Researcher: The binder covers a surface where hydrophobic strand and helix residues lie beside loops rich in glutamate. That surface belongs to a DUF3052 domain-containing protein from Cytophagales.

The target sequence is MSTPLFKKLGLKDGQKVILLNFPENYFDLLVEVPEVEECEDGELADFVHWFGTELIDLRKDISTFCNRIHQNGMIWVSWPKKSSKIATDLNYNSVKGVVSKYGLVDVKVSAIDETWTATKYVIPLKDRK

The starting minibinder, 94 residues long, is QNPLMRTEAERRIFRNRKLGGATREFLLNYGGDVEIDRVEAEELKPNVYDVNIIYLNEAQKEIIERVSKEHKADRKAKGEELEIKLFPAKDVNQ

Backbone model:
């Protein structure tokens, strides 16, 4: 029936992950907590998830993680849903406007919970090495 | 500014929240219908955590305590030491 969040996000055992500004209940929401490890400096990540409410913060942060993924890795960008009433200048289009400048393409939109939504970005197949 | 990342404080937050989630998962998987408000984990030193389990149904204290001991033993076998305390939510929420 309902797909668990860890599956919707593509989070799997053995991944190296980078989580940025993630909410306190992030791991509670997953239903199952995969055996993932924090990505070390100098390593590439399989999975990146950034949370934020302001476009200026996304612009500052994107350069720190946009090239930190494996060729088959993924970057999720989360912002508040309109229904949450949290003030934000982030939406699908403003996020895409920033992230696409780094050569990444949006491939999926998913709700995280009642507060947060997310868009998944990947390196386009044609650009993978 | 380091474009690569995250301070040690941020890395500790990752470990704390991951352990909290894993603890909650264990309680829900092995505790039947236990009602858990939240689990708060805090790293004291490498691989040693204080873990506060805030539960909603006071009638469930005994089962939560038993399952928590099983979780503690499981994590110890994996090299992590948990110092677990249980609190009814009414005692800690405002």
């Amino acid at each position: 029936m309902s797909t668990p969040l860890f599956k919707k996000l593509g989070l799997k055992d053995g991944q190296k992950v980078i989580l940025l500004n993630f909410p306190e209940n992030y791991f509670d929401l997953l239903v199952e907590v995969p055996e993932v490890e924090e990505c070390e400096d100098g390593e590439l990540a399989d999975f990146v998830h950034w949370f934020g409410t302001e476009l200026i913060d996304l612009r500052k942060d994107i350069s720190t993680f946009c090239n930190r993924i494996h060729q088959n890795g993924m970057i999720w960008v989360s912002w508040p849903k309109k229904s949450s009433k949290i003030a934000t200048d982030l939406n699908y289009n403003s996020v895409k406007g920033v992230v696409s400048k780094y050569g990444l393409v949006d491939v999926k939109v998913s709700a995280i919970d009642e507060t947060w939504t997310a868009t998944k970005y990947v390196i386009p197949l044609k650009d993978r090495k | 500014q380091n474009p690569l990342m995250r301070t040690e404080a941020e890395r500790r937050i990752f470990r704390n929240r991951k352990l909290g989630g894993a603890t909650r998962e264990f309680l829900l998987n092995y505790g039947g219908d236990v009602e858990i408000d939240r689990v708060e984990a805090e790293e004291l030193k490498p691989n040693v955590y204080d873990v506060n389990i805030i539960y909603l149904n006071e009638a469930q204290k005994e089962i939560i305590e038993r399952v928590s001991k099983e979780h503690k033993a499981d994590r110890k076998a994996k090299g992590e030491e948990l110092e677990i305390k249980l609190f009814p939510a009414k005692d800690v929420n405002q």

How are its mutants compared?

Modeller: Each is made from the working design, the best so far, and judged against it. All structures, and all verdicts on binding, are computed rather than measured.

Researcher: What does p.Lys18Ala do, in the binder's first helix?

Modeller: It is expected to reduce affinity sharply. In the starting design, Lys18 lies against the target's Phe27 and Val33 and hydrogen bonds to the backbone of its Val36. With alanine, the binder cannot be placed reliably. A methyl group probably offers too little reach, and it cannot donate a hydrogen bond.

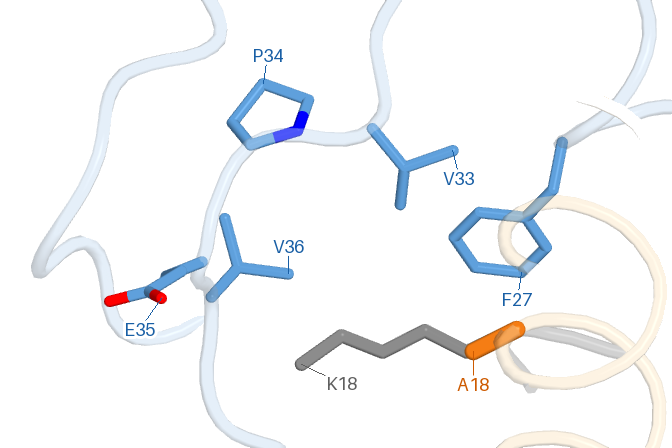
The p.Lys18Ala site, with the old side chain in gray, the new one in orange and target residues including Phe27, Val33 and Val36 in blue. In every panel, a dashed line is a polar contact in that particular model; some don't hold up in repeat predictions, and the text doesn't count them.

Researcher: And p.Arg11His with p.Phe14Tyr, in the same helix?

Modeller: That mutant scores far below the working design. Arg11 normally forms salt bridges with target Glu38 and Asp41 and bonds to the Cys39 backbone, while Phe14 nestles among target Val17, Leu19, Phe22, Phe27 and Glu38. The mutant's position is uncertain. Histidine is shorter and mostly neutral, and tyrosine brings a hydroxyl to a largely hydrophobic patch, so either could be responsible.

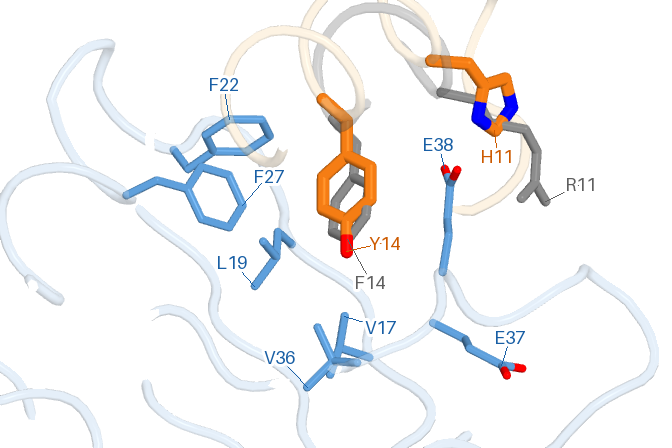
Mutations p.Arg11His and p.Phe14Tyr, with target Val17, Leu19, Phe22, Phe27 and Glu38.

Researcher: How does p.Arg17Val fare, further along that helix?

Modeller: The modelled interaction gets much weaker. Arg17 stretches along target Phe22, Glu24 and Phe27 and hydrogen bonds to the Phe22 backbone. Valine yields no dependable complex, plausibly because a short, branched side chain can neither span that surface nor supply the bond.

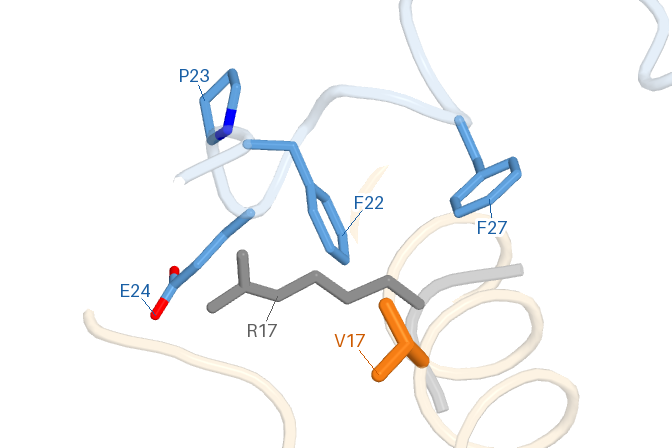
Mutation p.Arg17Val beside target Phe22, Pro23, Glu24 and Phe27.

Researcher: What about p.Arg11Lys together with p.Phe14Leu?

Modeller: The pair is predicted to be very harmful, leaving no clear binding arrangement. Lysine keeps the charge but may not reach target Glu38, Asp41 and Cys39 at once, as arginine's branched tip can. Leucine stays hydrophobic but lacks the broad ring that meets target Phe22 and Phe27. Their effects cannot be separated here.

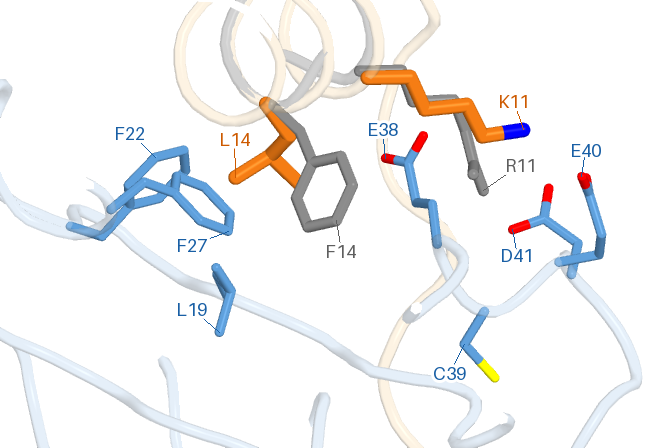
Mutations p.Arg11Lys and p.Phe14Leu overlaid on the earlier pose, with target Phe22, Phe27, Glu38 and Asp41.

Researcher: And p.Lys18Met with p.Arg24His, both in the first helix?

Modeller: Predicted affinity falls steeply, and the binder's placement becomes doubtful. Methionine approaches lysine in length but has no amine to offer the backbone of target Val36. Histidine may also lose Arg24's contact with target Asp28. Either loss could matter.

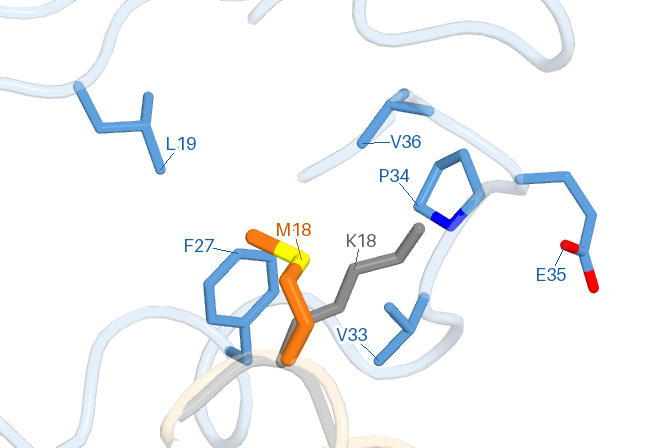
Mutation p.Lys18Met overlaid on the earlier pose, near target Phe27, Val33 and Val36.

Researcher: What happens with p.Arg6Lys, in the opening loop, and p.Asn29Lys, in the first helix?

Modeller: Together they are expected to enhance affinity greatly, and both are carried into the working design. Arg6 rests against target Glu38, forms a salt bridge with it and bonds to the Cys39 backbone. Lys6 keeps the salt bridge but bonds instead to the backbone of target Leu19, in a strand. Binder Arg11 loses its close packing with Glu38, though their salt bridge survives.

Position 29 has no lasting target contact before or after, but added positive charge might suit this acidic surface. The gain cannot be assigned to either mutation alone.

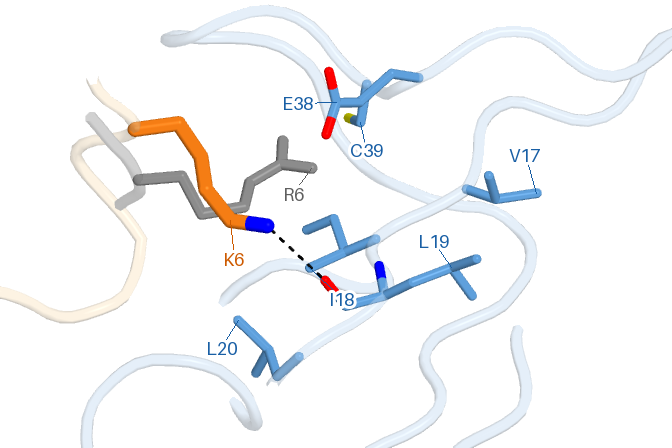
Mutation p.Arg6Lys with target Leu19, Glu38 and Cys39.

Researcher: On that background, what does p.Arg11Trp do?

Modeller: It scores far below the new working design. Arg11 still holds target Glu38, Asp41 and the Cys39 backbone, whereas the mutant has no trustworthy fit. A bulky, neutral ring cannot form salt bridges, which suggests that this acidic loop favors arginine's charge and reach.

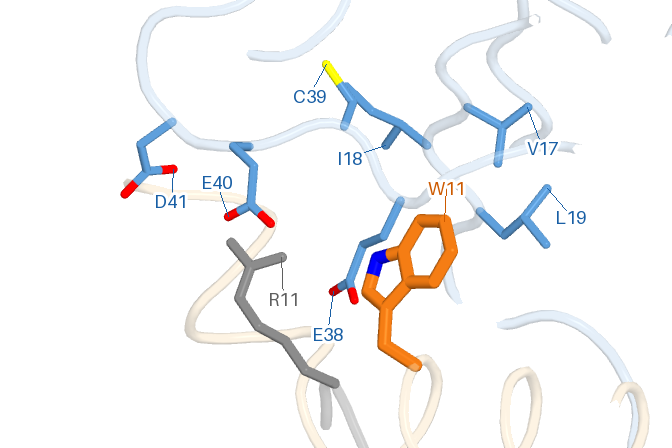
Mutation p.Arg11Trp near target Glu38, Cys39, Glu40 and Asp41.

Researcher: How about p.Phe14Leu with p.Ala22Leu, also in the first helix?

Modeller: The modelled interaction weakens greatly, and its geometry is unresolved. Leucine may fill Phe14's hydrophobic site poorly. Ala22 only grazes target Val33, and a larger residue could alter that fit. Both mutants carrying Leu14 do badly, but neither isolates it.

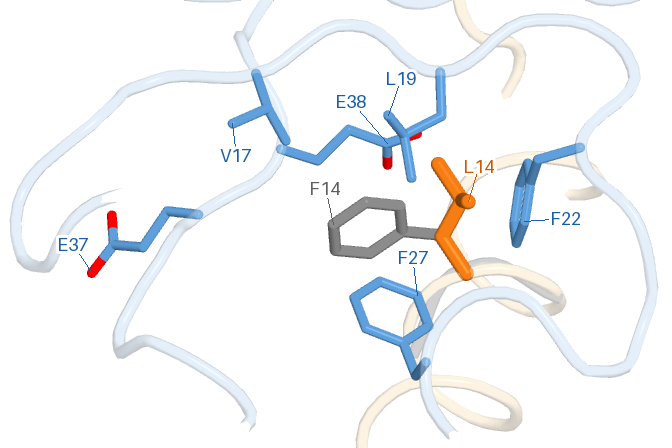
Mutation p.Phe14Leu overlaid on the earlier pose, among target Val17, Leu19, Phe22 and Phe27.

Researcher: And p.Arg17Met combined with p.Arg24His?

Modeller: That combination is expected to reduce affinity substantially, with no reliable docking. Methionine could in principle cover target Phe22 and Phe27, but its side chain cannot replace arginine's bond to the Phe22 backbone. The change beside target Asp28 may contribute too.

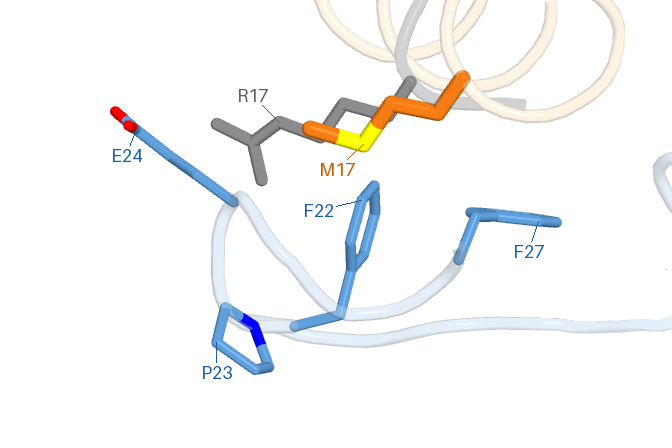
Mutation p.Arg17Met alongside target Phe22, Glu24 and Phe27.

Researcher: What comes of p.Phe14Tyr with p.Gly20Tyr, within that same helix?

Modeller: They are predicted to be strongly harmful, and no convincing complex emerges. A hydroxyl at position 14 may be costly to bury near target Val17 and Leu19. Gly20 only brushes target Asp28, and there may be little room for a ring there. Either explanation is possible.

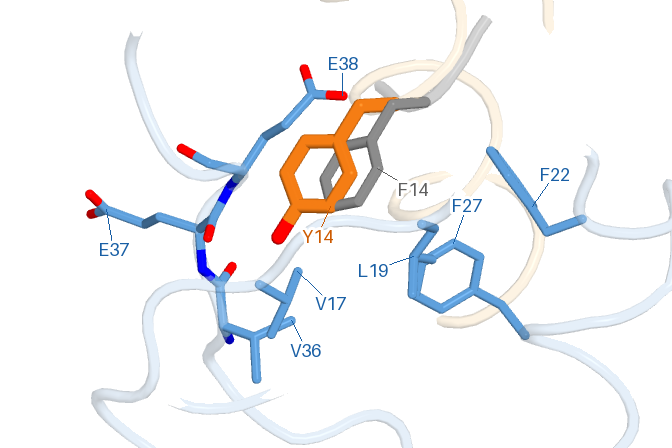
Mutation p.Phe14Tyr overlaid on the earlier pose, with target Val17, Leu19, Phe22 and Phe27.

Researcher: What about the charge reversal p.Glu25Arg, later in the helix?

Modeller: It scores far below the working design. Glu25 sits against target Glu32, despite their like charges, and hydrogen bonds to the Val33 backbone. Arg25 gains a salt bridge with Glu32, but the packing and backbone bond disappear, and binder Lys18 loses contact with Val33. Those losses apparently outweigh the better charge pairing.

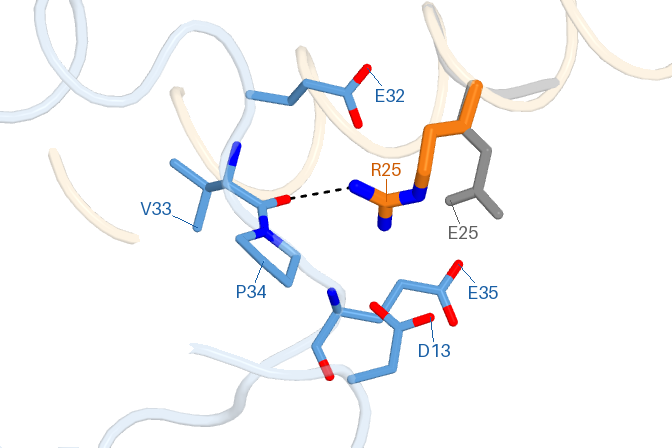
Mutation p.Glu25Arg, with the old binder overlaid on the new pose, near target Glu32, Val33 and Glu35.

Researcher: And p.Arg17Ser by itself?

Modeller: Expected affinity drops a long way, and the binder has no well-defined position. Serine can hydrogen bond, but is probably too short to reach the backbone of target Phe22 or cover Glu24 and Phe27. Polarity alone seems insufficient.

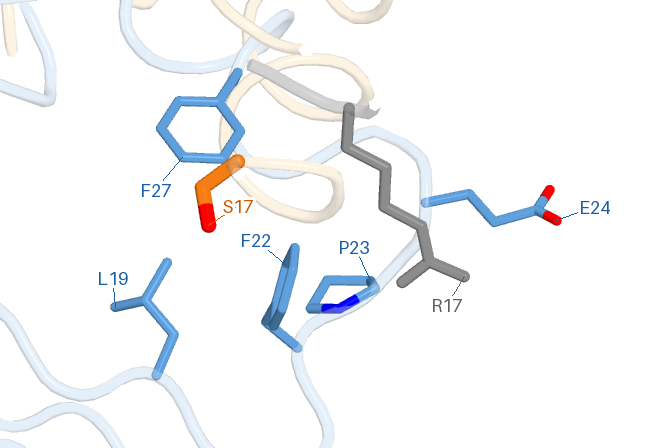
Mutation p.Arg17Ser overlaid on the earlier pose, beside target Phe22, Glu24 and Phe27.

Researcher: How does p.Phe14His with p.Arg17Tyr compare?

Modeller: The modelled interaction becomes far weaker, too uncertain for new contacts to be read. Both original residues touch target Phe22 and Phe27. Histidine makes position 14 more polar, and tyrosine replaces a flexible, charged chain with a rigid ring, so the shared patch may be disturbed from two sides.

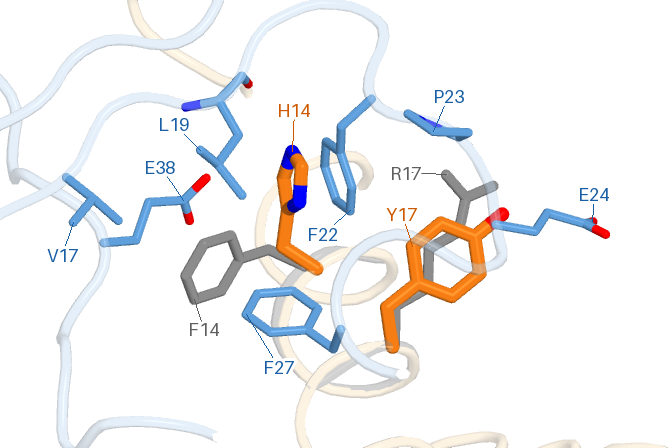
Mutations p.Phe14His and p.Arg17Tyr overlaid on the earlier pose, with target Leu19, Phe22, Glu24 and Phe27.

Researcher: In the opening loop, what do p.Pro3Ser and p.Lys6Phe do?

Modeller: They are predicted to be very harmful, leaving the binding mode unclear. Pro3 leans on target Asp61, and serine may loosen the loop. Phenylalanine's side chain can reproduce neither Lys6's salt bridge with target Glu38 nor its bond to the Leu19 backbone. Each one's share is unknown.

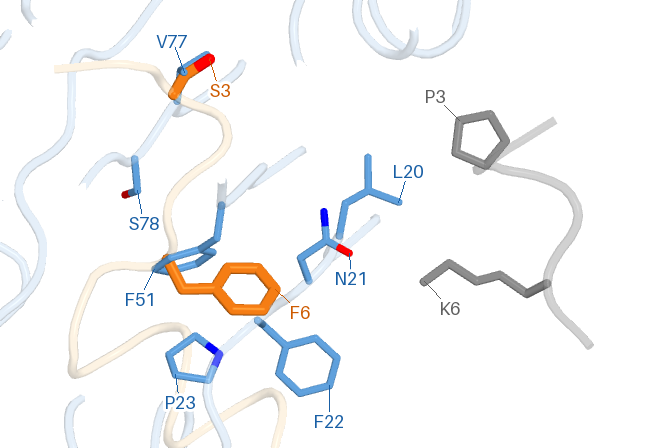
Mutations p.Pro3Ser and p.Lys6Phe overlaid on the earlier pose, with target Leu20, Asn21, Phe22 and Pro23.

Researcher: And p.Asn2Glu, in that loop, with p.Lys18Met?

Modeller: This mutant scores much lower than the working design and lacks a credible placement. Asn2 makes only glancing contact with target Thr64, whereas Lys18 now touches target Phe27, Val33 and Val36 and keeps its backbone bond. Losing the amine would fit the earlier results at position 18, though Glu2 cannot be excluded as a cause.

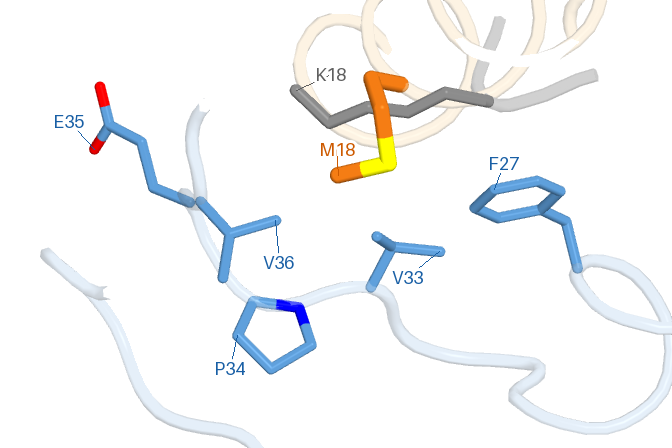
Mutation p.Lys18Met with target Phe27, Val33 and Val36.

Researcher: What about the loop mutation p.Leu4Gln with p.Lys18Asp?

Modeller: A large reduction in affinity is expected, with no settled complex. Leu4 sits among target Ile18, Leu20, Thr64, Phe65 and Arg68, a mostly hydrophobic site that probably suits glutamine poorly. Aspartate removes Lys18's amine and brings negative charge toward an acidic loop. Both could hurt.

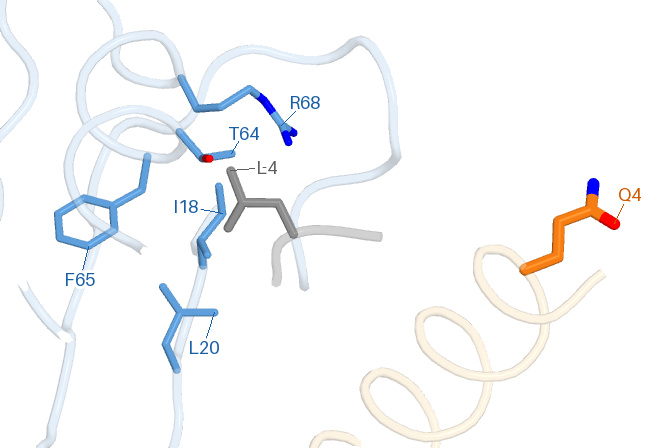
Mutation p.Leu4Gln overlaid on the earlier pose, among target Ile18, Leu20, Thr64, Phe65 and Arg68.

Researcher: And p.Leu4Phe alone?

Modeller: The modelled interaction gets much weaker. Phe4 keeps contact with target Ile18, Thr64 and Phe65 but loses Leu20 and Arg68, and binder Lys18 no longer lies snugly against target Val36. The site appears to select for shape as well as hydrophobicity.

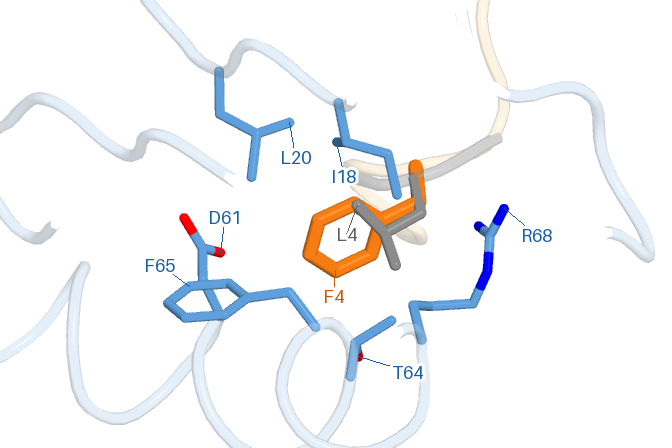
Mutation p.Leu4Phe with target Ile18, Leu20, Thr64, Phe65 and Arg68.

Researcher: What does p.Ala22Arg do, in the first helix?

Modeller: It is expected to enhance affinity greatly, and it joins the working design. Where alanine scarcely reaches target Val33, arginine lies against it, hydrogen bonds to the Val33 and Pro34 backbones and forms a salt bridge with Glu35. Binder Lys18 gives up its packing against target Val33 and Val36, but the new contacts seem to more than compensate.

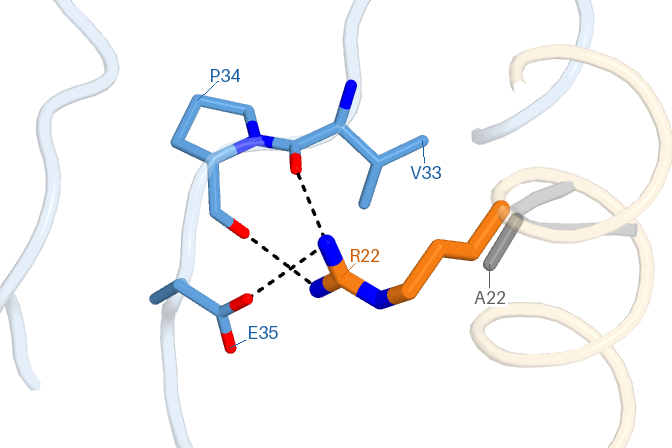
Mutation p.Ala22Arg beside target Val33, Pro34 and Glu35.

Researcher: Which design is best overall?

Modeller: The one carrying p.Arg6Lys, p.Ala22Arg and p.Asn29Lys, which scores far above the start and has a confidently predicted interface.

Its sequence is QNPLMKTEAERRIFRNRKLGGRTREFLLKYGGDVEIDRVEAEELKPNVYDVNIIYLNEAQKEIIERVSKEHKADRKAKGEELEIKLFPAKDVNQ

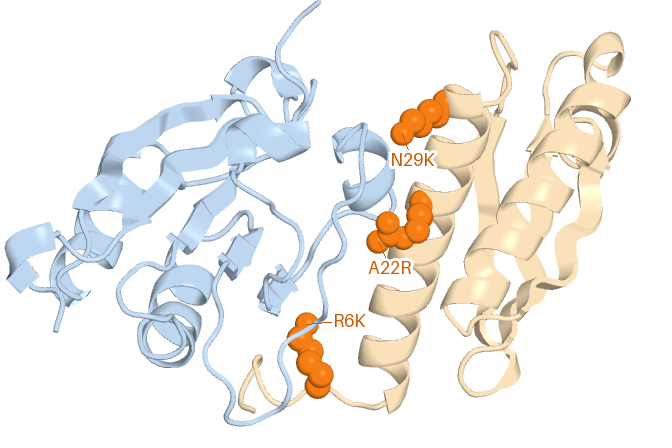
The whole final complex, with the target in pale blue, the binder in pale orange and side chains that differ from the start as orange spheres.

Researcher: So what does this target want from a binder?

Modeller: The predictions favor closely fitted hydrophobic anchors: leucine at position 4, between the target's Ile18, Leu20 and Phe65, and phenylalanine at 14, against its Leu19, Phe22 and Phe27. The case for Phe14 rests on its contacts and on paired mutations only.

Around those anchors, they favor long, positive side chains that also hydrogen bond to the target's backbone. Lys6 and Arg11 pair with target Glu38, and Arg11 with Asp41 as well. Arg17 holds target Phe22, Lys18 bonds to target Val36 and now pairs with Glu37, and Arg22 engages the target loop from Val33 to Glu35.

They disfavor shortening Arg17 or Lys18, or putting an aromatic ring at position 4 or 11. Nor do they reward positive charge everywhere: Glu25, with its bond to the backbone of target Val33, is preferred to arginine. On this surface, a new salt bridge looks most useful when backbone bonds and close packing come with it.